Q: A tryptophan on a short helix marks this site on the target, an S24 family peptidase from an unclassified Nonomuraea. The binder is a nanobody, and both chains are numbered sequentially.

Target: MRVRVEGDSMRPGLLPGDWLLVRRSVPIRPGDVVVARLPGDPSRLIVKRAAWQGEDGWWLESDNQRASGRRDSWDFGPVTDVVGRVVLRYWPPRCHSPRRHSSRGHSPRRRAR

Starting nanobody: QVQLQESGGGLVQAGGSLRLSCAASGSLSDLNMVGWYRQAPGKLRELVAAIIKSGKTGYADSVKGRFTISRDNAKNTVYLQMNSLKAEDTAVYYCNARRREGDYTIDYWGQGTQVTVSS

Here is the predicted structure of the unmutated complex.
Amino acid sequence: MRVRVEGDSMRPGLLPGDWLLVRRSVPIRPGDVVVARLPGDPSRLIVKRAAWQGEDGWWLESDNQRASGRRDSWDFGPVTDVVGRVVLRYWPPRCHSPRRHSSRGHSPRRRAR
Amino acid sequence: QVQLQESGGGLVQAGGSLRLSCAASGSLSDLNMVGWYRQAPGKLRELVAAIIKSGKTGYADSVKGRFTISRDNAKNTVYLQMNSLKAEDTAVYYCNARRREGDYTIDYWGQGTQVTVSS
């Protein structure tokens, strides 16, 4: 599954416009970056760090607390609908040397904030 | 501005209990989340238990069934009841509170209280 990052909640590690490869149906561990469905609006995807698993689901936190915008467990509590683990940020390149071949973008079916 | 003061730490034998208190100088009802973190030497700080504005609570797997977080808004105090303590629970325990302000979240931290579990 491929998703594009929207918003600033996972700065500085993930930036808006970053493309992520998400593996579904894998074990989630504390510290993993995950994609989940927003509680109360399951058509919306979020990208957060899994802090720990509680009885009622995972507690997810934004890496950038300045931009969390009520899109983590600080606002909505634990999350049960975790889609998968982010295994790779594959585009764009993060190098100050532009001589490297740029990664080609893809049109993912999904976006996450 | 909120200031947090932990109390209730100390030395306890394995299998024993302690109750930590976190007294706040401001209203707890204005905070998005209040939680307890712990940090053992050489380890990363970890969230142990939290209570959010709605009253929902959550616990790390390592403490589930043994620890209970609660909040008394009239006393502006959050408690962590720790039962069946184990050596691996030895850490400095920090009270943390988070409040959204404009475009960002403000963290408030207590000074920490040492919990030591002896065999």

Where do they meet?

A: Binder Met33 and Arg98 lie against that tryptophan, target Trp74, while the framework and CDR2 cover target Trp52 and Trp59. All structures and effects here are computational predictions, unconfirmed by experiment.

Q: Binder Thr105, in CDR3, hydrogen-bonds to target Gln65 and touches Trp74. What does Thr105→Glu do to binding?

A: It is predicted to weaken binding, and no reliable pose emerges. A longer, charged side chain may not fit where threonine sits.

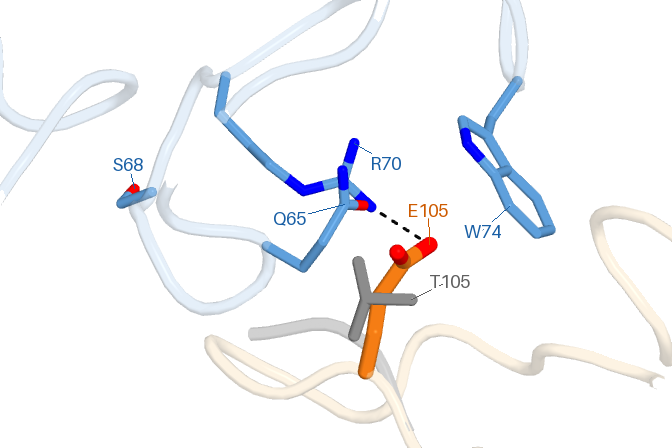
Thr105→Glu (old side chain gray, new orange) with target Gln65, Ser68, Arg70 and Trp74 (blue). Dashes in these pictures mark polar contacts in a single prediction; the text counts only contacts that most of the models share.

Q: In CDR1, Asp30 has no lasting contact and Met33 rests on target Trp74; in CDR2, Tyr59 grazes target Trp52. Any binding benefit from Asp30→Glu, Met33→Asn and Tyr59→Val together?

A: Yes, a predicted benefit, and this becomes the running best. Asn33 hydrogen-bonds to Trp74's backbone, binder Leu47 and Ala50 settle against Trp74, and binder Ala60 meets target Trp52. Glu30 and Val59 contribute little direct contact. The new bond may help, but no single change can be credited.

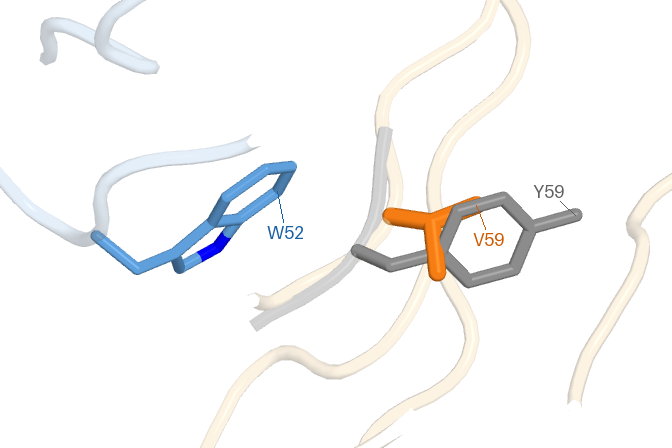
Tyr59→Val with target Trp52.

Q: Binder Val34 brushes target Trp74, and Gly58 in CDR2 brushes target Trp52, Trp59 and Pro78. Does Val34→Ala with Gly58→Tyr improve binding?

A: No, predicted binding is worse. Tyr58 packs against all three neighbors, and binder Tyr37 and Lys64 gain polar contacts. However, binder Ile52 leaves target Phe76, and Arg98 loses its hydrogen bond to target Gln65. The ring may shift the binder out of place.

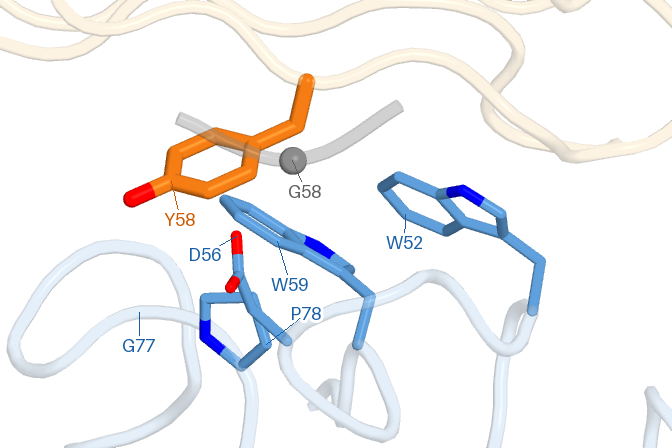
Gly58→Tyr with target Trp52, Trp59 and Pro78.

Q: Binder Asn33 bonds to target Trp74, Ile52 in CDR2 nestles against target Trp59, Trp74 and Phe76, and Asp103 in CDR3 skims target Ser68. What do Asn33→Trp, Ile52→Asn and Asp103→Asn do?

A: They weaken predicted binding greatly, leaving no trustworthy pose. Losing a hydrogen bond and putting a polar group among aromatic rings could both hurt.

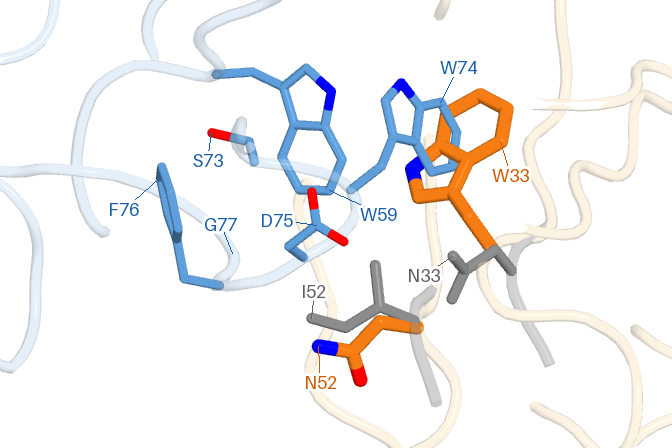
Asn33→Trp and Ile52→Asn, overlaid on the earlier design's pose, with target Trp59, Trp74 and Phe76.

Q: Arg98, in CDR3, hydrogen-bonds to target Gln65 and lies on Trp74. Any benefit from Arg98→Ile?

A: None; it's a predicted liability. Isoleucine keeps the Trp74 contact but cannot make the hydrogen bond, and binder Arg100's new salt bridge to target Asp72 apparently doesn't compensate. Arginine's polar tip seems to matter.

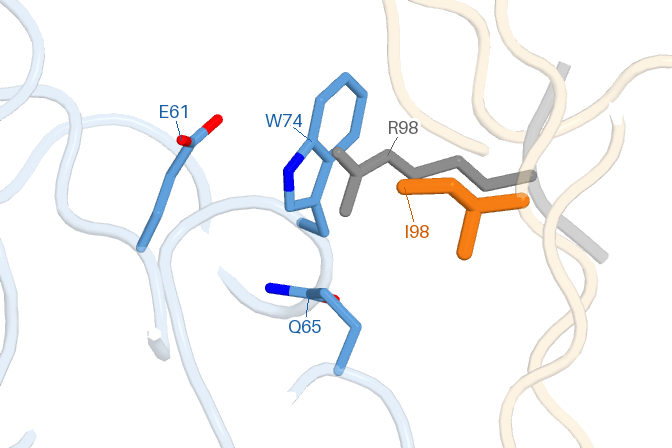
Arg98→Ile with target Glu61, Gln65 and Trp74.

Q: Back to binder Ile52, among target Trp59, Trp74 and Phe76. Does Ile52→Lys improve binding?

A: No, predicted binding is far worse, with no dependable pose. Burying a charge in this hydrophobic cluster is probably costly.

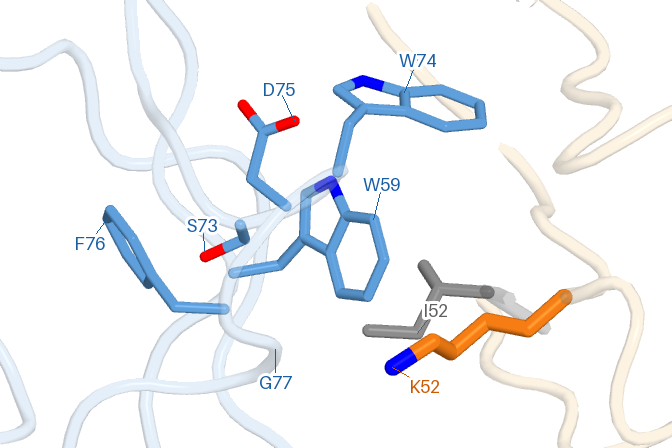
Ile52→Lys with target Trp59, Trp74 and Phe76.

Q: In the running best, binder Thr105 hydrogen-bonds to target Arg70. What does Thr105→Met do?

A: Nothing notable; predicted binding holds steady. Methionine gives up the bond and only grazes target Gln65, suggesting that the bond is dispensable.

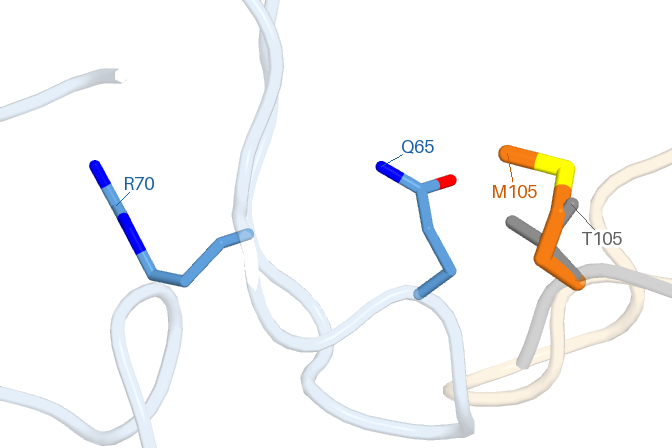
Thr105→Met with target Gln65 and Arg70.

Q: Binder Ile52 has those three aromatic neighbors. Any benefit from Ile52→Tyr?

A: None. It's a large predicted liability, and the complex has no convincing pose. Tyrosine is probably too bulky, so shape appears to count here as well as hydrophobicity.

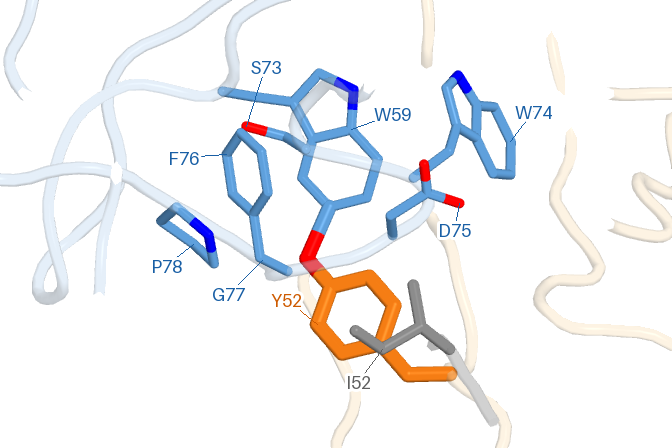
Ile52→Tyr with target Trp59, Trp74 and Phe76.

Q: Binder Gly58 makes only light contact with target Trp52, Trp59 and Pro78. Does Gly58→Phe improve binding?

A: No, it is expected to make binding worse. The ring packs on all three, but as with tyrosine, binder Ile52 loses target Phe76 and binder Arg98 loses target Gln65. That repetition suggests a ring here disturbs the fit elsewhere.

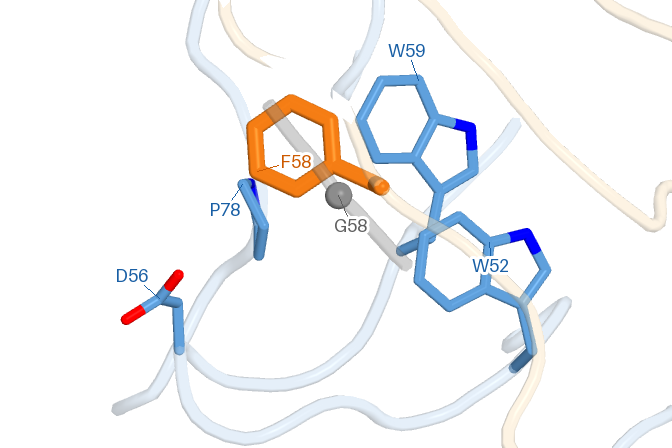
Gly58→Phe with target Trp52, Trp59 and Pro78.

Q: Gly35, in CDR1, sits just within reach of target Trp74. What does Gly35→Phe do?

A: It weakens predicted binding. Phenylalanine finds no stable partner, and binder Asn33, Leu47 and Ala50 all lose their hold on Trp74. Glycine likely leaves room that the tryptophan needs.

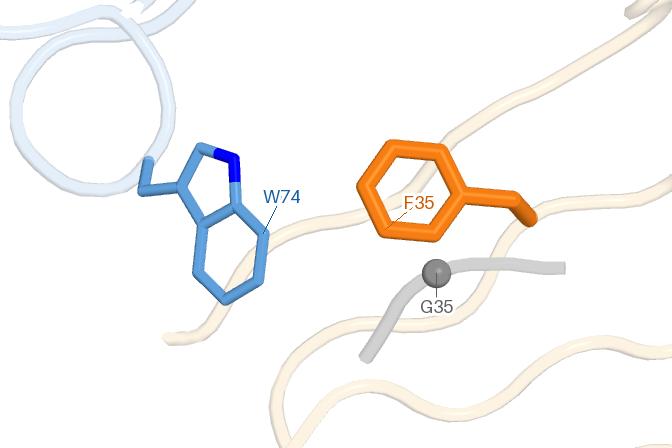
Gly35→Phe with target Trp74.

Q: Ala50, in CDR2, sits against target Trp59 and Trp74. Arg100, in CDR3, forms a salt bridge with target Asp75 and bonds to Arg70's backbone, despite their like charges. Any benefit from Ala50→Tyr with Arg100→Phe?

A: None; the modelled loss is large, with no credible pose. Tyrosine may crowd the tryptophans, and phenylalanine cannot replace arginine's polar bonds. Either could be responsible.

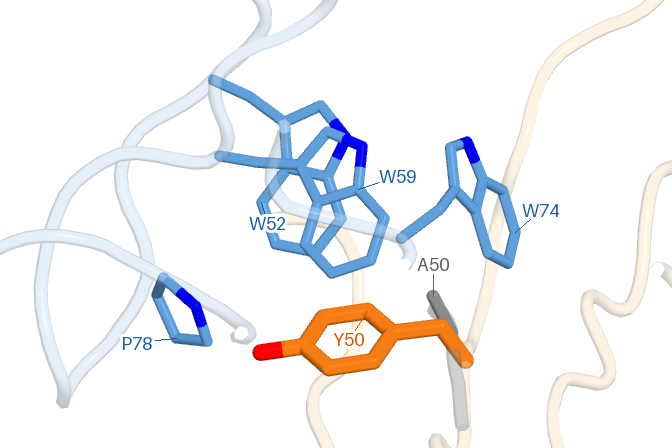
Ala50→Tyr with target Trp52, Trp59, Trp74 and Pro78.

Q: Binder Val59 skims target Trp52, while Arg98 engages target Gln65 and Trp74. Does Val59→His with Arg98→Thr improve binding?

A: No, predicted binding falls sharply and the pose becomes uncertain. Losing arginine's reach fits the isoleucine result, though histidine's share is unknown.

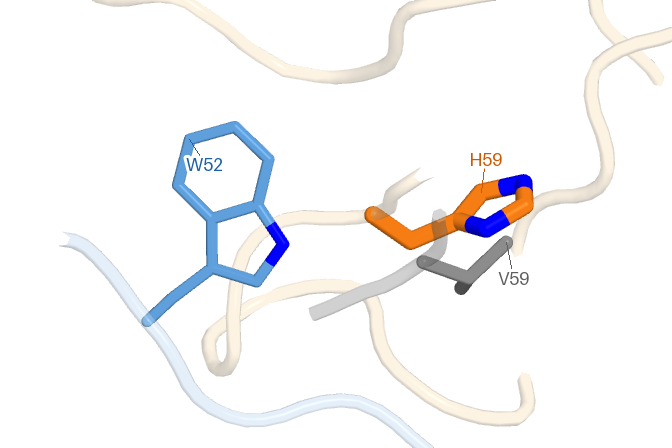
Val59→His with target Trp52.

Q: Binder Gly58 still lies at the edge of target Trp52, Trp59 and Pro78. What does Gly58→Ser do?

A: It greatly strengthens predicted binding, giving a new running best. Serine hydrogen-bonds to target Trp52 and packs on both tryptophans, while binder Val59's backbone also bonds to Trp52. A small polar group seems to secure this edge without the disruption that rings cause.

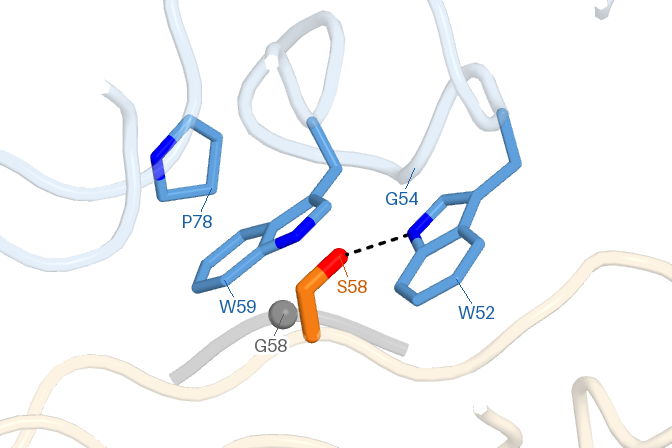
Gly58→Ser with target Trp52, Gly54, Trp59 and Pro78.

Q: Binder Thr105 still hydrogen-bonds to target Arg70. Any benefit from Thr105→Glu in this design?

A: No predicted benefit, no harm, so threonine stays. Glutamate makes a salt bridge with Arg70, perhaps an even trade for the hydrogen bond. Its cost in the starting design may reflect threonine's different partners there, target Gln65 and Trp74.

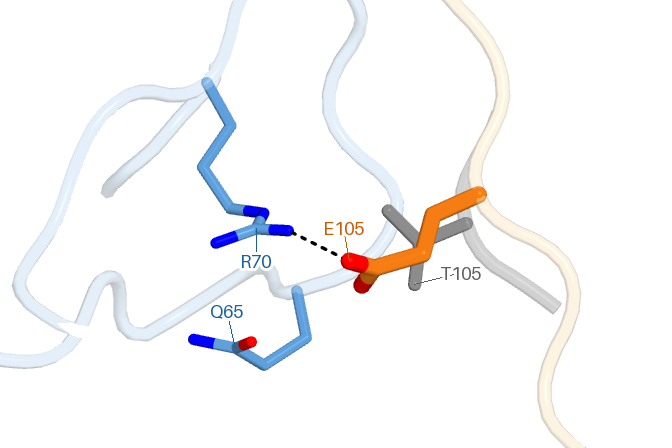
Thr105→Glu with target Gln65 and Arg70.

Q: Beside Thr105 and its bond to target Arg70, CDR3's Asp107 has no regular target contact. Does Thr105→Glu with Asp107→Gln improve binding?

A: Yes, in the prediction, and both join the running best. Glu105 pairs with Arg70, and Gln107 grazes target Gln65. Binder Asp103 gains a backbone hydrogen bond with target Gly69, and Tyr104 rests on target Ser68. Since Glu105 alone is neutral, Gln107 makes the difference in this setting, possibly by removing a nearby negative charge and letting the loop settle.

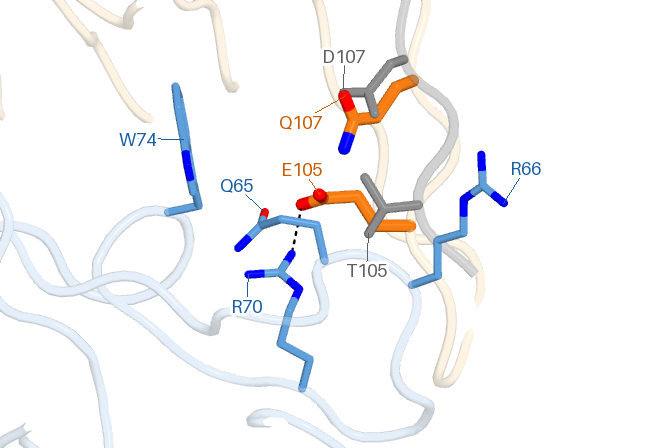
Thr105→Glu and Asp107→Gln with target Gln65, Arg66, Arg70 and Trp74.

Q: Binder Ile52 now contacts target Trp74 and Phe76, while Ser58 bonds to target Trp52 and touches Trp59. What do Ile52→Val and Ser58→Leu do?

A: They weaken predicted binding greatly. Valine touches target Trp59 and Trp74 but misses Phe76, and leucine keeps only Trp59. Binder Val59 and Ala60 lose target Trp52, and Lys56 loses its bond to Phe76's backbone. Both changes plausibly loosen CDR2.

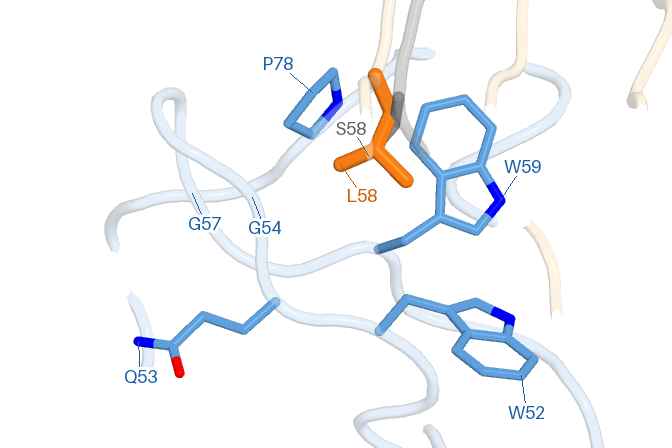
Ser58→Leu with target Trp52, Gly54, Trp59 and Pro78.

Q: Which design is best overall?

A: The one carrying Asp30→Glu, Met33→Asn, Gly58→Ser, Tyr59→Val, Thr105→Glu and Asp107→Gln. It has a confidently modelled interface and far better predicted binding than the start.

Final nanobody: QVQLQESGGGLVQAGGSLRLSCAASGSLSELNNVGWYRQAPGKLRELVAAIIKSGKTSVADSVKGRFTISRDNAKNTVYLQMNSLKAEDTAVYYCNARRREGDYEIQYWGQGTQVTVSS

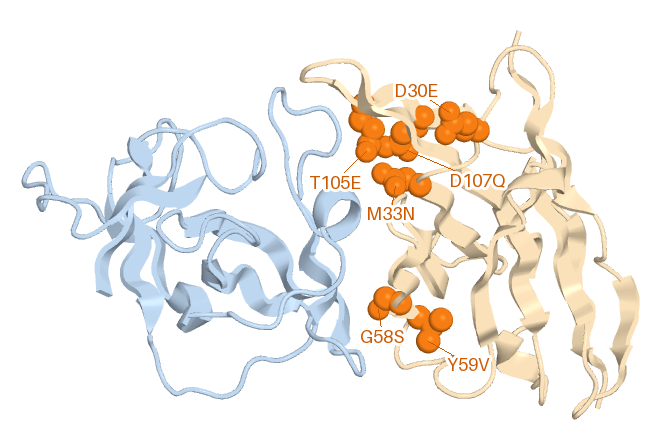
The whole final complex, target pale blue and binder pale orange, with side chains that differ from the start as orange spheres.

Q: What does this target want from a binder?

A: The predictions favor a close fit around target Trp52, Trp59, Trp74 and Phe76. On the binder, that means compact hydrophobic Leu47, Ala50 and Ile52, room left by Gly35, and Asn33 bonding to Trp74's backbone. The clearest single gain comes from small, polar Ser58 bonding to target Trp52.

In CDR3, they favor Arg98 reaching target Gln65, Arg100 pairing with target Asp75, and Glu105 facing target Arg70 when accompanied by Gln107.

They disfavor rings at binder positions 35, 52 and 58, a charge at 52, and shorter side chains at 98. On this aromatic surface, added bulk tends to cost existing contacts.